Biochemist: The target is the ferredoxin subunit of a non-heme iron oxygenase from the Microgenomates group.

Target sequence: MGEFVKVGKISEVTNGKMKVFNIGGKQIAIANIDGEYLAFDDACTHAQCSLAGGMLDGHTLTCYCHGAQFDIKTGKVLAPPAPSPISIYKVKVEGEDIFIEI

Starting minibinder: ETENARQRRLFRKIMRSPKRDRFFRLMRLLLAAKFGGDDEAADRRRLEEFAALLPEGKRAEGRRLRRKVRRERSDDAYDEARAFVLEVMAQ

Co-folded model of the target and the binder:
């Protein structure tokens, strides 16, 4: 069991957007999909491009560097060339604050 | 139709078009402006590569938007430049 760490406020991640946070030396992306906050590794497993800069369509994230796709609820690869899933982190929102379990 | 829904629709159109690879090249160069290192000579070369991938009539605006991303490294500047690339490539 990890520890929840405050990463930022809900105002920093508006609906349909993603933002990268540096948490304990890790680059973690947080997405807001209609009030659902999801946290995952920012580095695409193919070429380490920032996933927060990609295209979000529902829970499908497309990396802009080579078109790899991930399901951001599960971390699973949905389209090549990514060779492995991304890590998913538990998210808790309390008031205006976003926490993730690392 | 929301801005997010419009951008998803434009993206899907581009992915089914001959411009798919050019779109990804433009986006890699835009990501390099926001997240890349401090080598200014390399970034100037990337700026010209970015402009060259755009239609001639869009190059000046493309340079301005990419320079803003490089200067500010902000989410807002990136979002503006991405919206521009989506609109241009979906035409």
């Amino acid at each position: 069991m990890g520890e929840f760490v405050k990463v930022g406020k809900i105002s920093e991640v508006t609906n349909g957007k993603m933002k990268v946070f540096n948490i304990g030396g890790k680059q973690i992306a947080i997405a807001n999909i209609d009030g659902e906050y999801l946290a995952f590794d920012d580095a695409c497993t193919h070429a380490q491009c920032s996933l927060a800069g990609g295209m979000l369509d529902g829970h499908t994230l497309t990396c802009y560097c080579h078109g790899a796709q991930f399901d951001i609820k599960t971390g699973k690869v949905l389209a090549p060339p990514a060779p492995s899933p991304i890590s998913i982190y538990k998210v808790k929102v309390e008031g205006e604050d976003i926490f993730i379990e690392i | 139709e929301t801005e997010n829904a419009r951008q998803r629709r434009l993206f899907r159109k581009i992915m089914r078009s001959p411009k798919r690879d050019r779109f990804f090249r433009l986006m890699r160069l835009l990501l390099a402006a926001k997240f890349g290192g401090d080598d200014e000579a390399a970034d100037r070369r990337r700026l010209e590569e970015f402009a060259a991938l755009l239609p001639e009539g869009k190059r000046a605006e493309g340079r301005r938007l990419r320079r803003k991303v490089r200067r500010e490294r902000s989410d807002d500047a990136y979002d503006e430049a991405r919206a521009f690339v989506l609109e241009v490539m979906a035409q």

Structural biologist: All structures and binding changes here are computed predictions, not measurements.

Biochemist: The first variant carries D21E and G57A, in binder helices 2 and 4, where neither original residue has a steady target contact. Is the target predicted to be held more firmly than by the starting design?

Structural biologist: Yes, more firmly. Glu21 and Ala57 make no steady contact either, so the interface doesn't explain the gain. Both favor helices more than the residues they replace, which may steady the binder. This becomes the current lead, and both mutations carry forward.

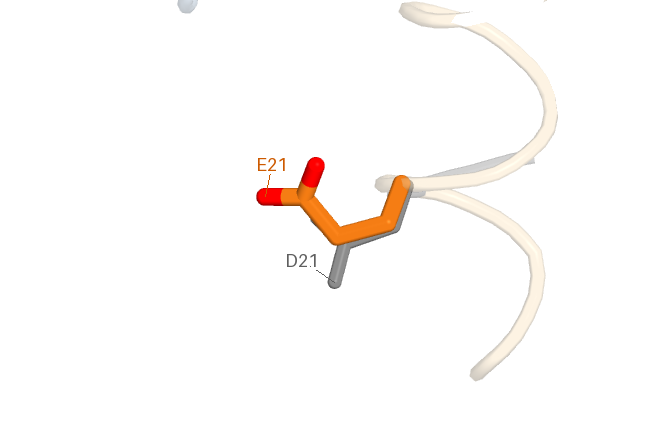
D21E is shown with the old side chain gray and the new one orange; target residues, blue in close-ups, are too distant to appear here. In every panel, a dashed line is a polar contact in that particular model; only those that persist from model to model count as bonds in the text.

Biochemist: Next come F35Y and D79E. Phe35 rests against the target's Ser50, and Asp79 forms a salt bridge with its Lys17. Is predicted binding worse than the current lead's?

Structural biologist: Yes, far worse. Tyr35 still meets Ser50 and Glu79 keeps the salt bridge, so the contacts don't account for the loss, and neither mutation can be singled out.

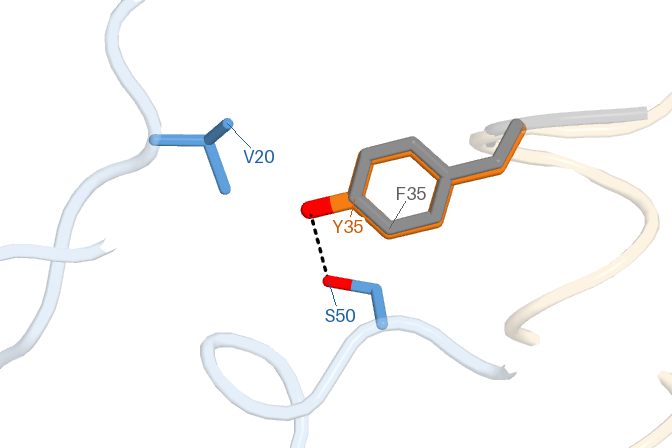
F35Y is shown with target residues Val20 and Ser50.

Biochemist: The binder's Asn4 hydrogen-bonds to the backbone of target Asn15. Its Arg28 bonds to the backbone of target Cys65 and lies against Cys65 and His66. How do N4F and R28K alter predicted recognition?

Structural biologist: It worsens sharply, and the binder has no reliable placement. Phenylalanine's side chain cannot make that hydrogen bond, and lysine is shorter than arginine with fewer donor groups, so both backbone links may suffer.

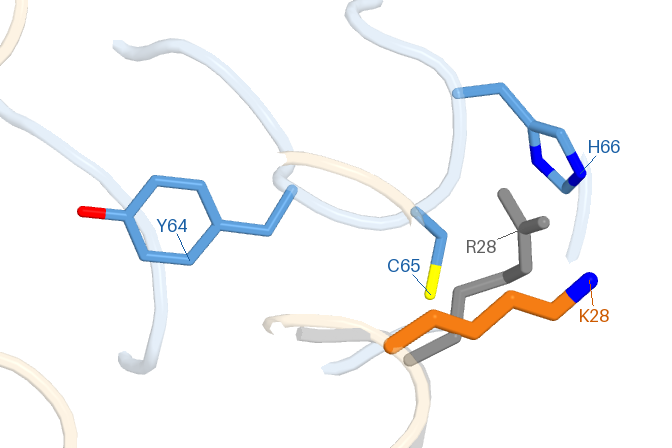
R28K is shown beside target Tyr64, Cys65 and His66.

Biochemist: R28T replaces that same arginine, while L31N changes a leucine that grazes target Ser50, Gly53, Tyr64 and Cys65. I'm curious whether the modelled grip is firmer than the current lead's.

Structural biologist: No, it is much weaker, and the pose is too uncertain to read contacts from. Threonine probably cannot reach the Cys65 backbone, and asparagine puts a polar group where leucine may support nonpolar packing.

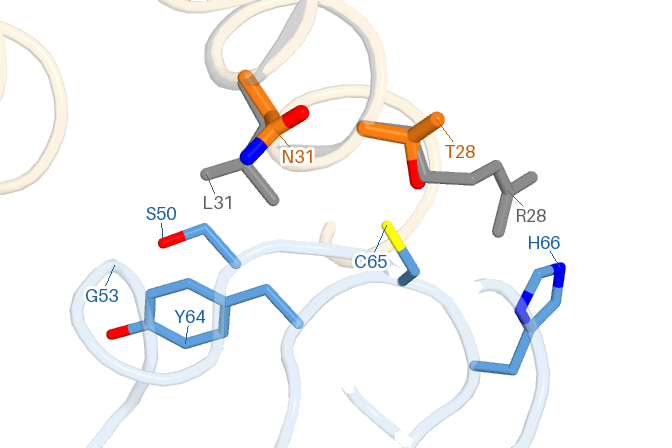
L31N and R28T are overlaid on the earlier design's pose, near target Ser50, Gly53, Tyr64, Cys65 and His66.

Biochemist: Binder Phe11 sits against target Met55, Thr62 and Tyr64. Binder Arg82 also touches Tyr64, bonds to the target's Gly54 backbone and lies near its like-charged Lys17. Is the variant with F11I and R82Y expected to bind worse?

Structural biologist: Yes, by a wide margin, with no dependable pose. Isoleucine may cover the patch less well than a flat ring, and tyrosine may not fit where the flexible arginine does.

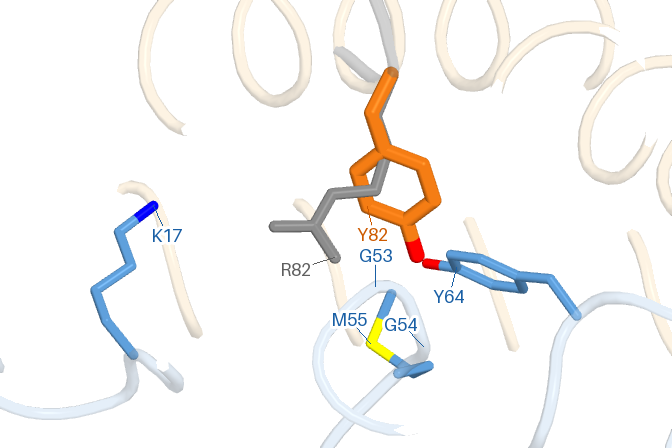
R82Y is overlaid on the earlier design's pose, with target Lys17, Gly54, Met55 and Tyr64.

Biochemist: Binder Arg12 forms a salt bridge with target Asp57, and binder Phe24 contacts target Tyr64, His66 and Gly67. What do R12M and F24W do to modelled recognition?

Structural biologist: It deteriorates greatly. Met12 has no steady contact. Trp24 keeps the same neighbors, but the pose shifts and binder Phe11 leaves target Thr62. The missing charge pair, the bulkier ring or both could be responsible.

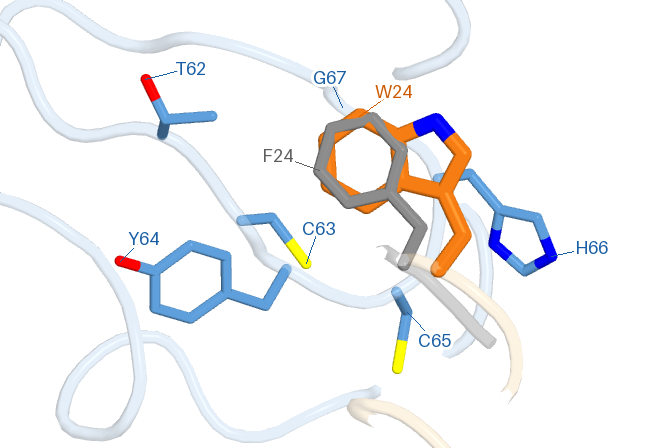
F24W is shown with the target stretch from Thr62 to Gly67.

Biochemist: M27E changes a methionine lying against target Tyr64, and D79Q changes the aspartate paired with target Lys17. Would you expect the target to be bound more firmly?

Structural biologist: No, far less firmly in the prediction, which doesn't settle on a pose. Burying glutamate's charge beside an aromatic ring is probably costly, and neutral glutamine cannot form a salt bridge.

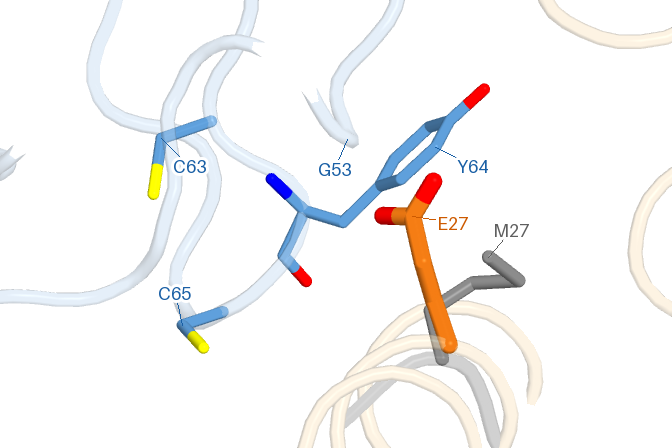
M27E is overlaid on the earlier design's pose, beside target Gly53, Cys63, Tyr64 and Cys65.

Biochemist: M27F alters that methionine too, alongside Y78N in helix 5, where Tyr78 rests on target Gly53 and hydrogen-bonds to its backbone. Is this variant a poorer predicted binder than the current lead?

Structural biologist: Yes, much poorer, and its position on the target is uncertain. Phenylalanine may crowd the target's Tyr64, while asparagine is probably too short to span the gap to Gly53.

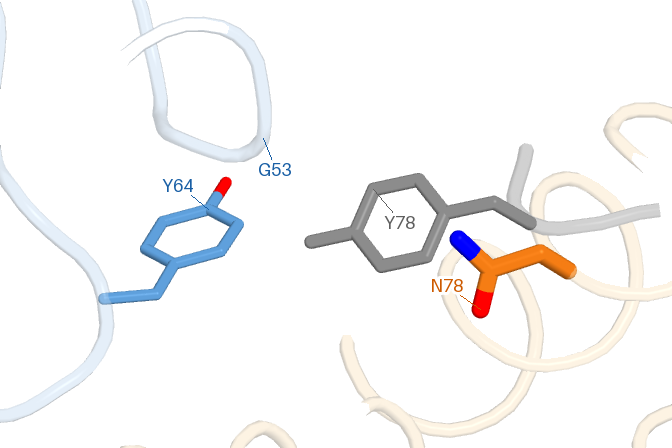
Y78N is shown with target Gly53 and Tyr64.

Biochemist: How does computed recognition respond to F11H with Y78W? These replace the rings that meet the target's Met55, Thr62 and Tyr64, and its Gly53, respectively.

Structural biologist: It worsens greatly. His11 keeps those neighbors and adds a hydrogen bond to Tyr64, while Trp78 stays on Gly53 without the backbone bond. The new bond apparently doesn't compensate for that loss, for a more polar ring at position 11, or for both.

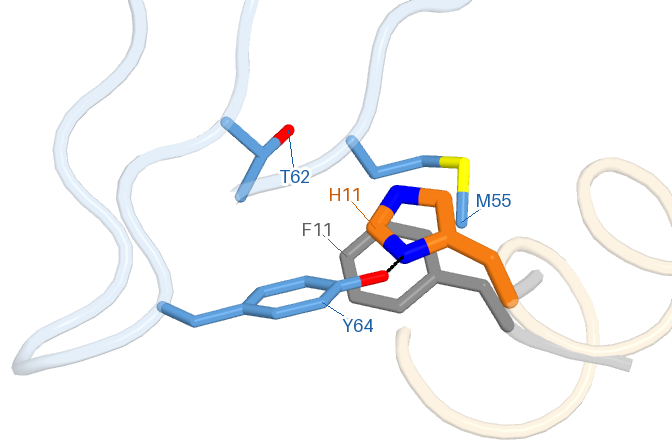
F11H is shown against target Met55, Thr62 and Tyr64.

Biochemist: F11Q replaces the same phenylalanine, and F35M replaces the one on target Ser50. I'd value your view on whether the predicted hold is firmer.

Structural biologist: No, it is far looser. Gln11 touches target Met55 and hydrogen-bonds to Tyr64, but no longer packs against Thr62 or Tyr64, and Met35 only brushes Ser50. Binder Arg28 loses target His66, although binder Phe24 and Arg82 pick up Thr62 and Met55, respectively. Losing the broad surfaces of the rings plausibly outweighs those gains.

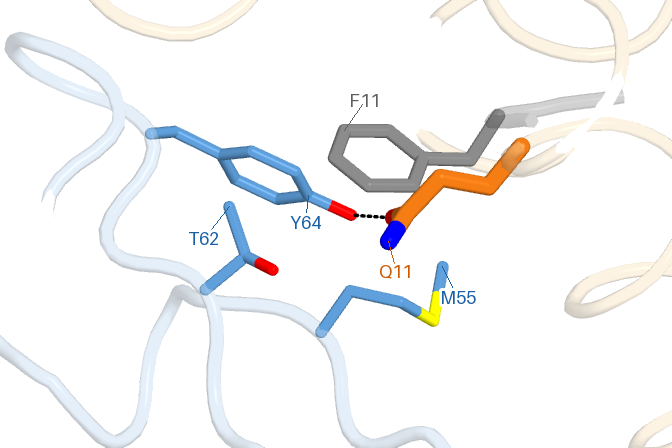
F11Q is shown with target Met55, Thr62 and Tyr64.

Biochemist: In helix 2, Phe24 lies along target Tyr64, His66 and Gly67, and Leu31 lightly meets target Ser50, Gly53, Tyr64 and Cys65. Do F24M and L31M make computed binding worse?

Structural biologist: Yes, far worse, with no trustworthy pose. Both positions stay hydrophobic, which suggests that shape matters too. Flexible methionine may be a poor substitute for a ring or a branched side chain.

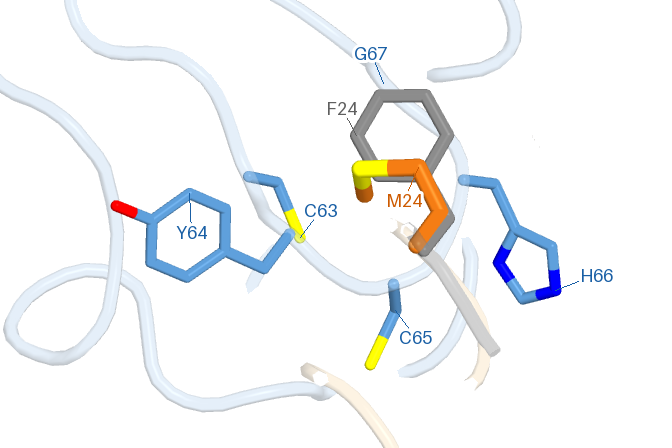
F24M is overlaid on the earlier design's pose, along target Cys63 to Gly67.

Biochemist: Binder Phe23 touches target Tyr64, and binder Arg28 engages target Cys65 and His66. How do F23I and R28L affect predicted recognition?

Structural biologist: It falls steeply, and the binder cannot be placed with confidence. Leucine's side chain has no donor for the Cys65 backbone, and isoleucine may not reach Tyr64. Either could contribute.

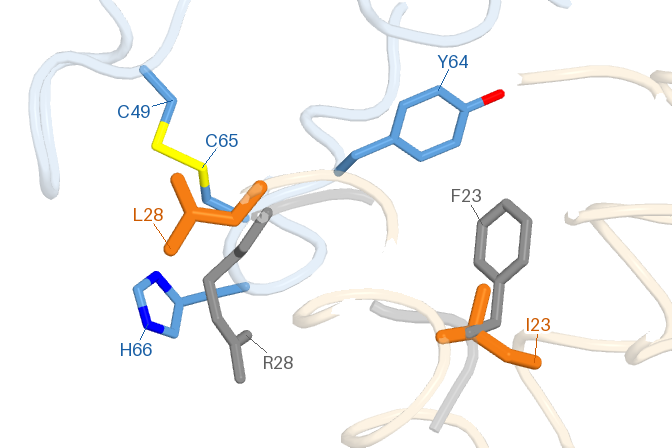
R28L and F23I are shown with target Cys49, Tyr64, Cys65 and His66.

Biochemist: N4Q and Y78F change residues that hydrogen-bond to the target backbone, at Asn15 and Gly53. Is the modelled complex tighter than the current lead's?

Structural biologist: No, much less tight. Gln4 keeps the Asn15 bond and adds contact with target Gly16. Phe78 still rests on Gly53 but lacks the hydroxyl to bond with it. That makes the hydroxyl the likelier cause, though its effect isn't isolated.

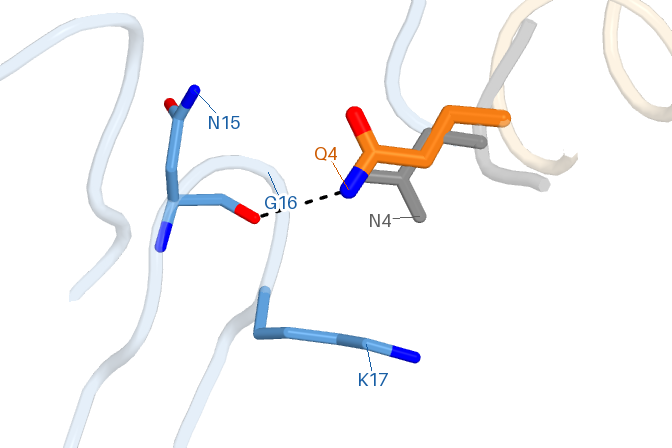
N4Q is shown with target Asn15, Gly16 and Lys17.

Biochemist: Now Y78F comes with R82L, which replaces the arginine near target Lys17, Gly54 and Tyr64. Is this variant predicted to bind worse?

Structural biologist: Yes, far worse. Phe78 hardly reaches Gly53, Leu82 keeps only the Tyr64 contact, and both backbone bonds are gone. Binder Asp75 also loses its salt bridge to target Lys19, while binder Phe24 gains target Thr62. The lost polar links may outweigh any relief from removing a positive charge near Lys17.

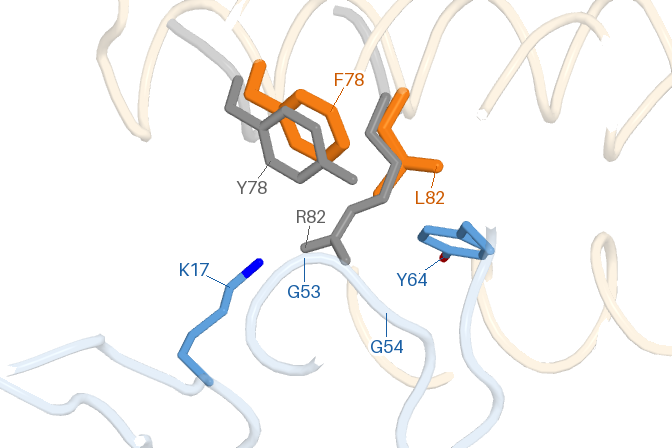
R82L and Y78F are shown with target Lys17, Gly53, Gly54 and Tyr64.

Biochemist: What happens to modelled recognition when N4L accompanies Y78F, again at the residues bonded to target Asn15 and Gly53?

Structural biologist: It becomes much worse, and no clear binding arrangement emerges. Neither new side chain can hydrogen-bond, so helices 1 and 5 may each lose an anchor.

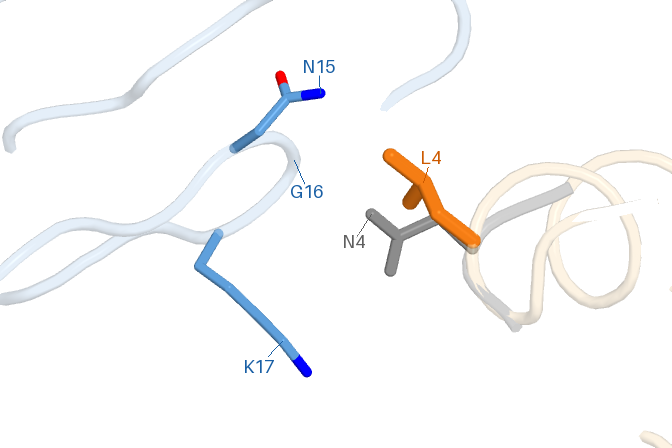
N4L is shown beside target Asn15, Gly16 and Lys17.

Biochemist: N4Q and R28I alter the residues bonded to the target backbone at Asn15 and Cys65. Do they leave the target more firmly bound in the prediction?

Structural biologist: No, far less firmly, and the pose is unreliable. Gln4 can keep its bond, as it does alongside Y78F, so I suspect isoleucine's inability to replace the arginine's. A cost from N4Q remains possible.

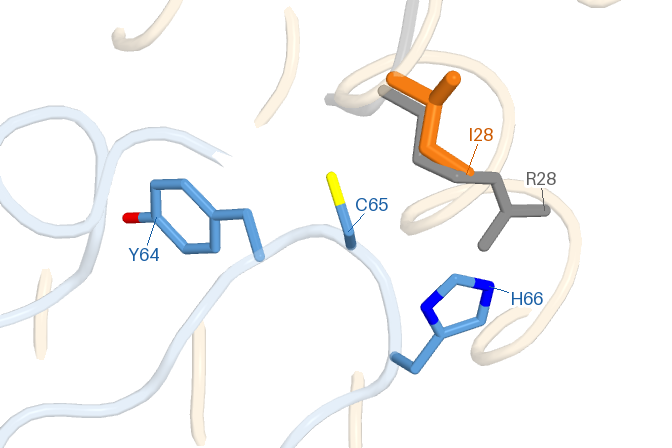
R28I is shown with target Tyr64, Cys65 and His66.

Biochemist: F35Y changes the ring on target Ser50, and R82E changes the arginine that bonds to target Gly54, touches Tyr64 and sits near Lys17. Is predicted binding worse than the current lead's?

Structural biologist: No, it's far better. Tyr35 stays on Ser50. Glu82 gives up the Gly54 bond but both touches and hydrogen-bonds to Tyr64, and binder Leu86 gains contact with target Met55. Reversing the charge probably relieves repulsion from Lys17 while supplying an acceptor for Tyr64, which leucine cannot do. F35Y also appears in a much weaker variant, so R82E is the likelier driver, though it isn't tested alone. Both mutations carry forward into the current lead.

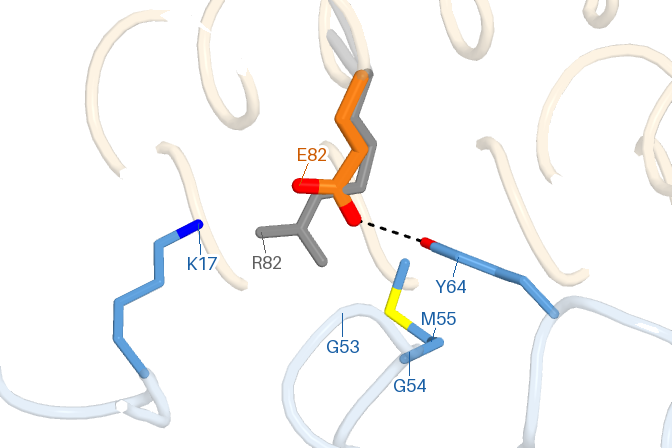
R82E is shown with target Lys17, Gly53, Gly54, Met55 and Tyr64.

Biochemist: In helix 2, Arg20 skims target Gly67 and Phe23 lies against target Tyr64. How do R20K and F23L alter predicted recognition?

Structural biologist: It worsens. Lys20 has no steady contact, Leu23 only grazes Tyr64, and binder Leu86 loses target Met55. Thinner packing around Tyr64 is a reasonable explanation, though R20K may contribute.

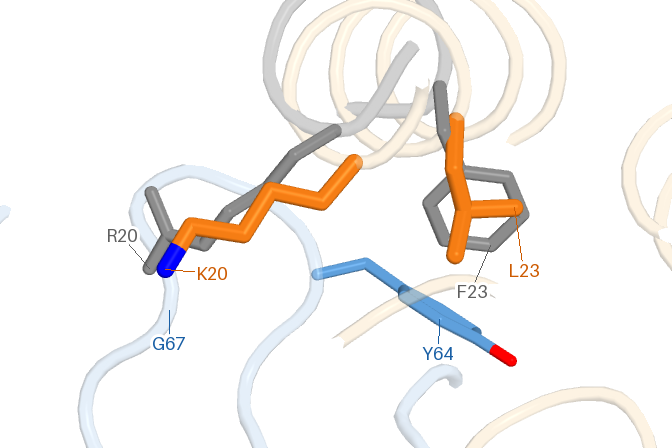
F23L and R20K are shown with target Tyr64 and Gly67.

Biochemist: Which design comes out best overall?

Structural biologist: The one carrying D21E, F35Y, G57A and R82E. It is predicted to bind far better than the starting design, and its interface is modelled with confidence.

Its sequence: ETENARQRRLFRKIMRSPKRERFFRLMRLLLAAKYGGDDEAADRRRLEEFAALLPEAKRAEGRRLRRKVRRERSDDAYDEAEAFVLEVMAQ

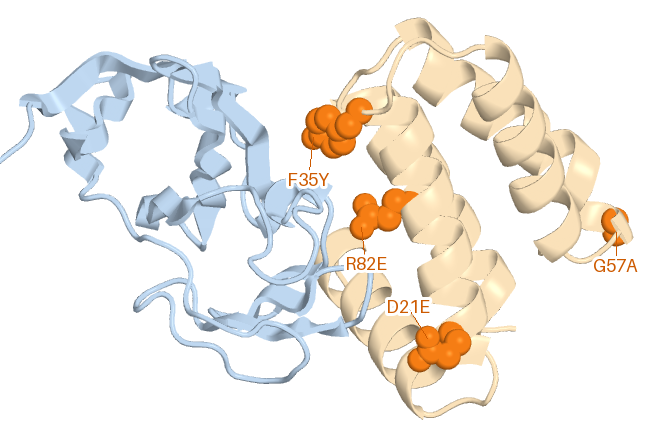
The final complex is shown with the target pale blue, the binder pale orange and side chains that differ from the start as orange spheres.

Biochemist: What does this target want from a binder?

Structural biologist: The mutations all come in pairs, so preferences at single positions are inferences. The predictions favor a hydrophobic cradle for the target's Tyr64, built from binder Phe11, Phe23, Phe24 and Met27. Beside it, binder Leu86 covers target Met55, and an aromatic ring at binder position 35 meets target Ser50.

Around that core, they favor side chains that hydrogen-bond to the target's backbone: Asn4 to Asn15, Arg28 to Cys65 and Tyr78 to Gly53. They also favor complementary charges, with binder Arg8 and Arg12 facing target Asp57, and binder Asp75 and Asp79 facing target Lys19 and Lys17. Binder Gln7 also bonds to Lys17 in the final model. At binder position 82, the best design has a glutamate, which bonds to Tyr64 and puts no positive charge beside Lys17. Helix-favoring residues away from the interface may help as well.

The predictions disfavor variants that reshape the cradle or make it polar, replace Arg28, remove the Tyr78 hydroxyl or neutralize a salt bridge. Even conservative swaps deserve caution, since several fare poorly while keeping most of their contacts.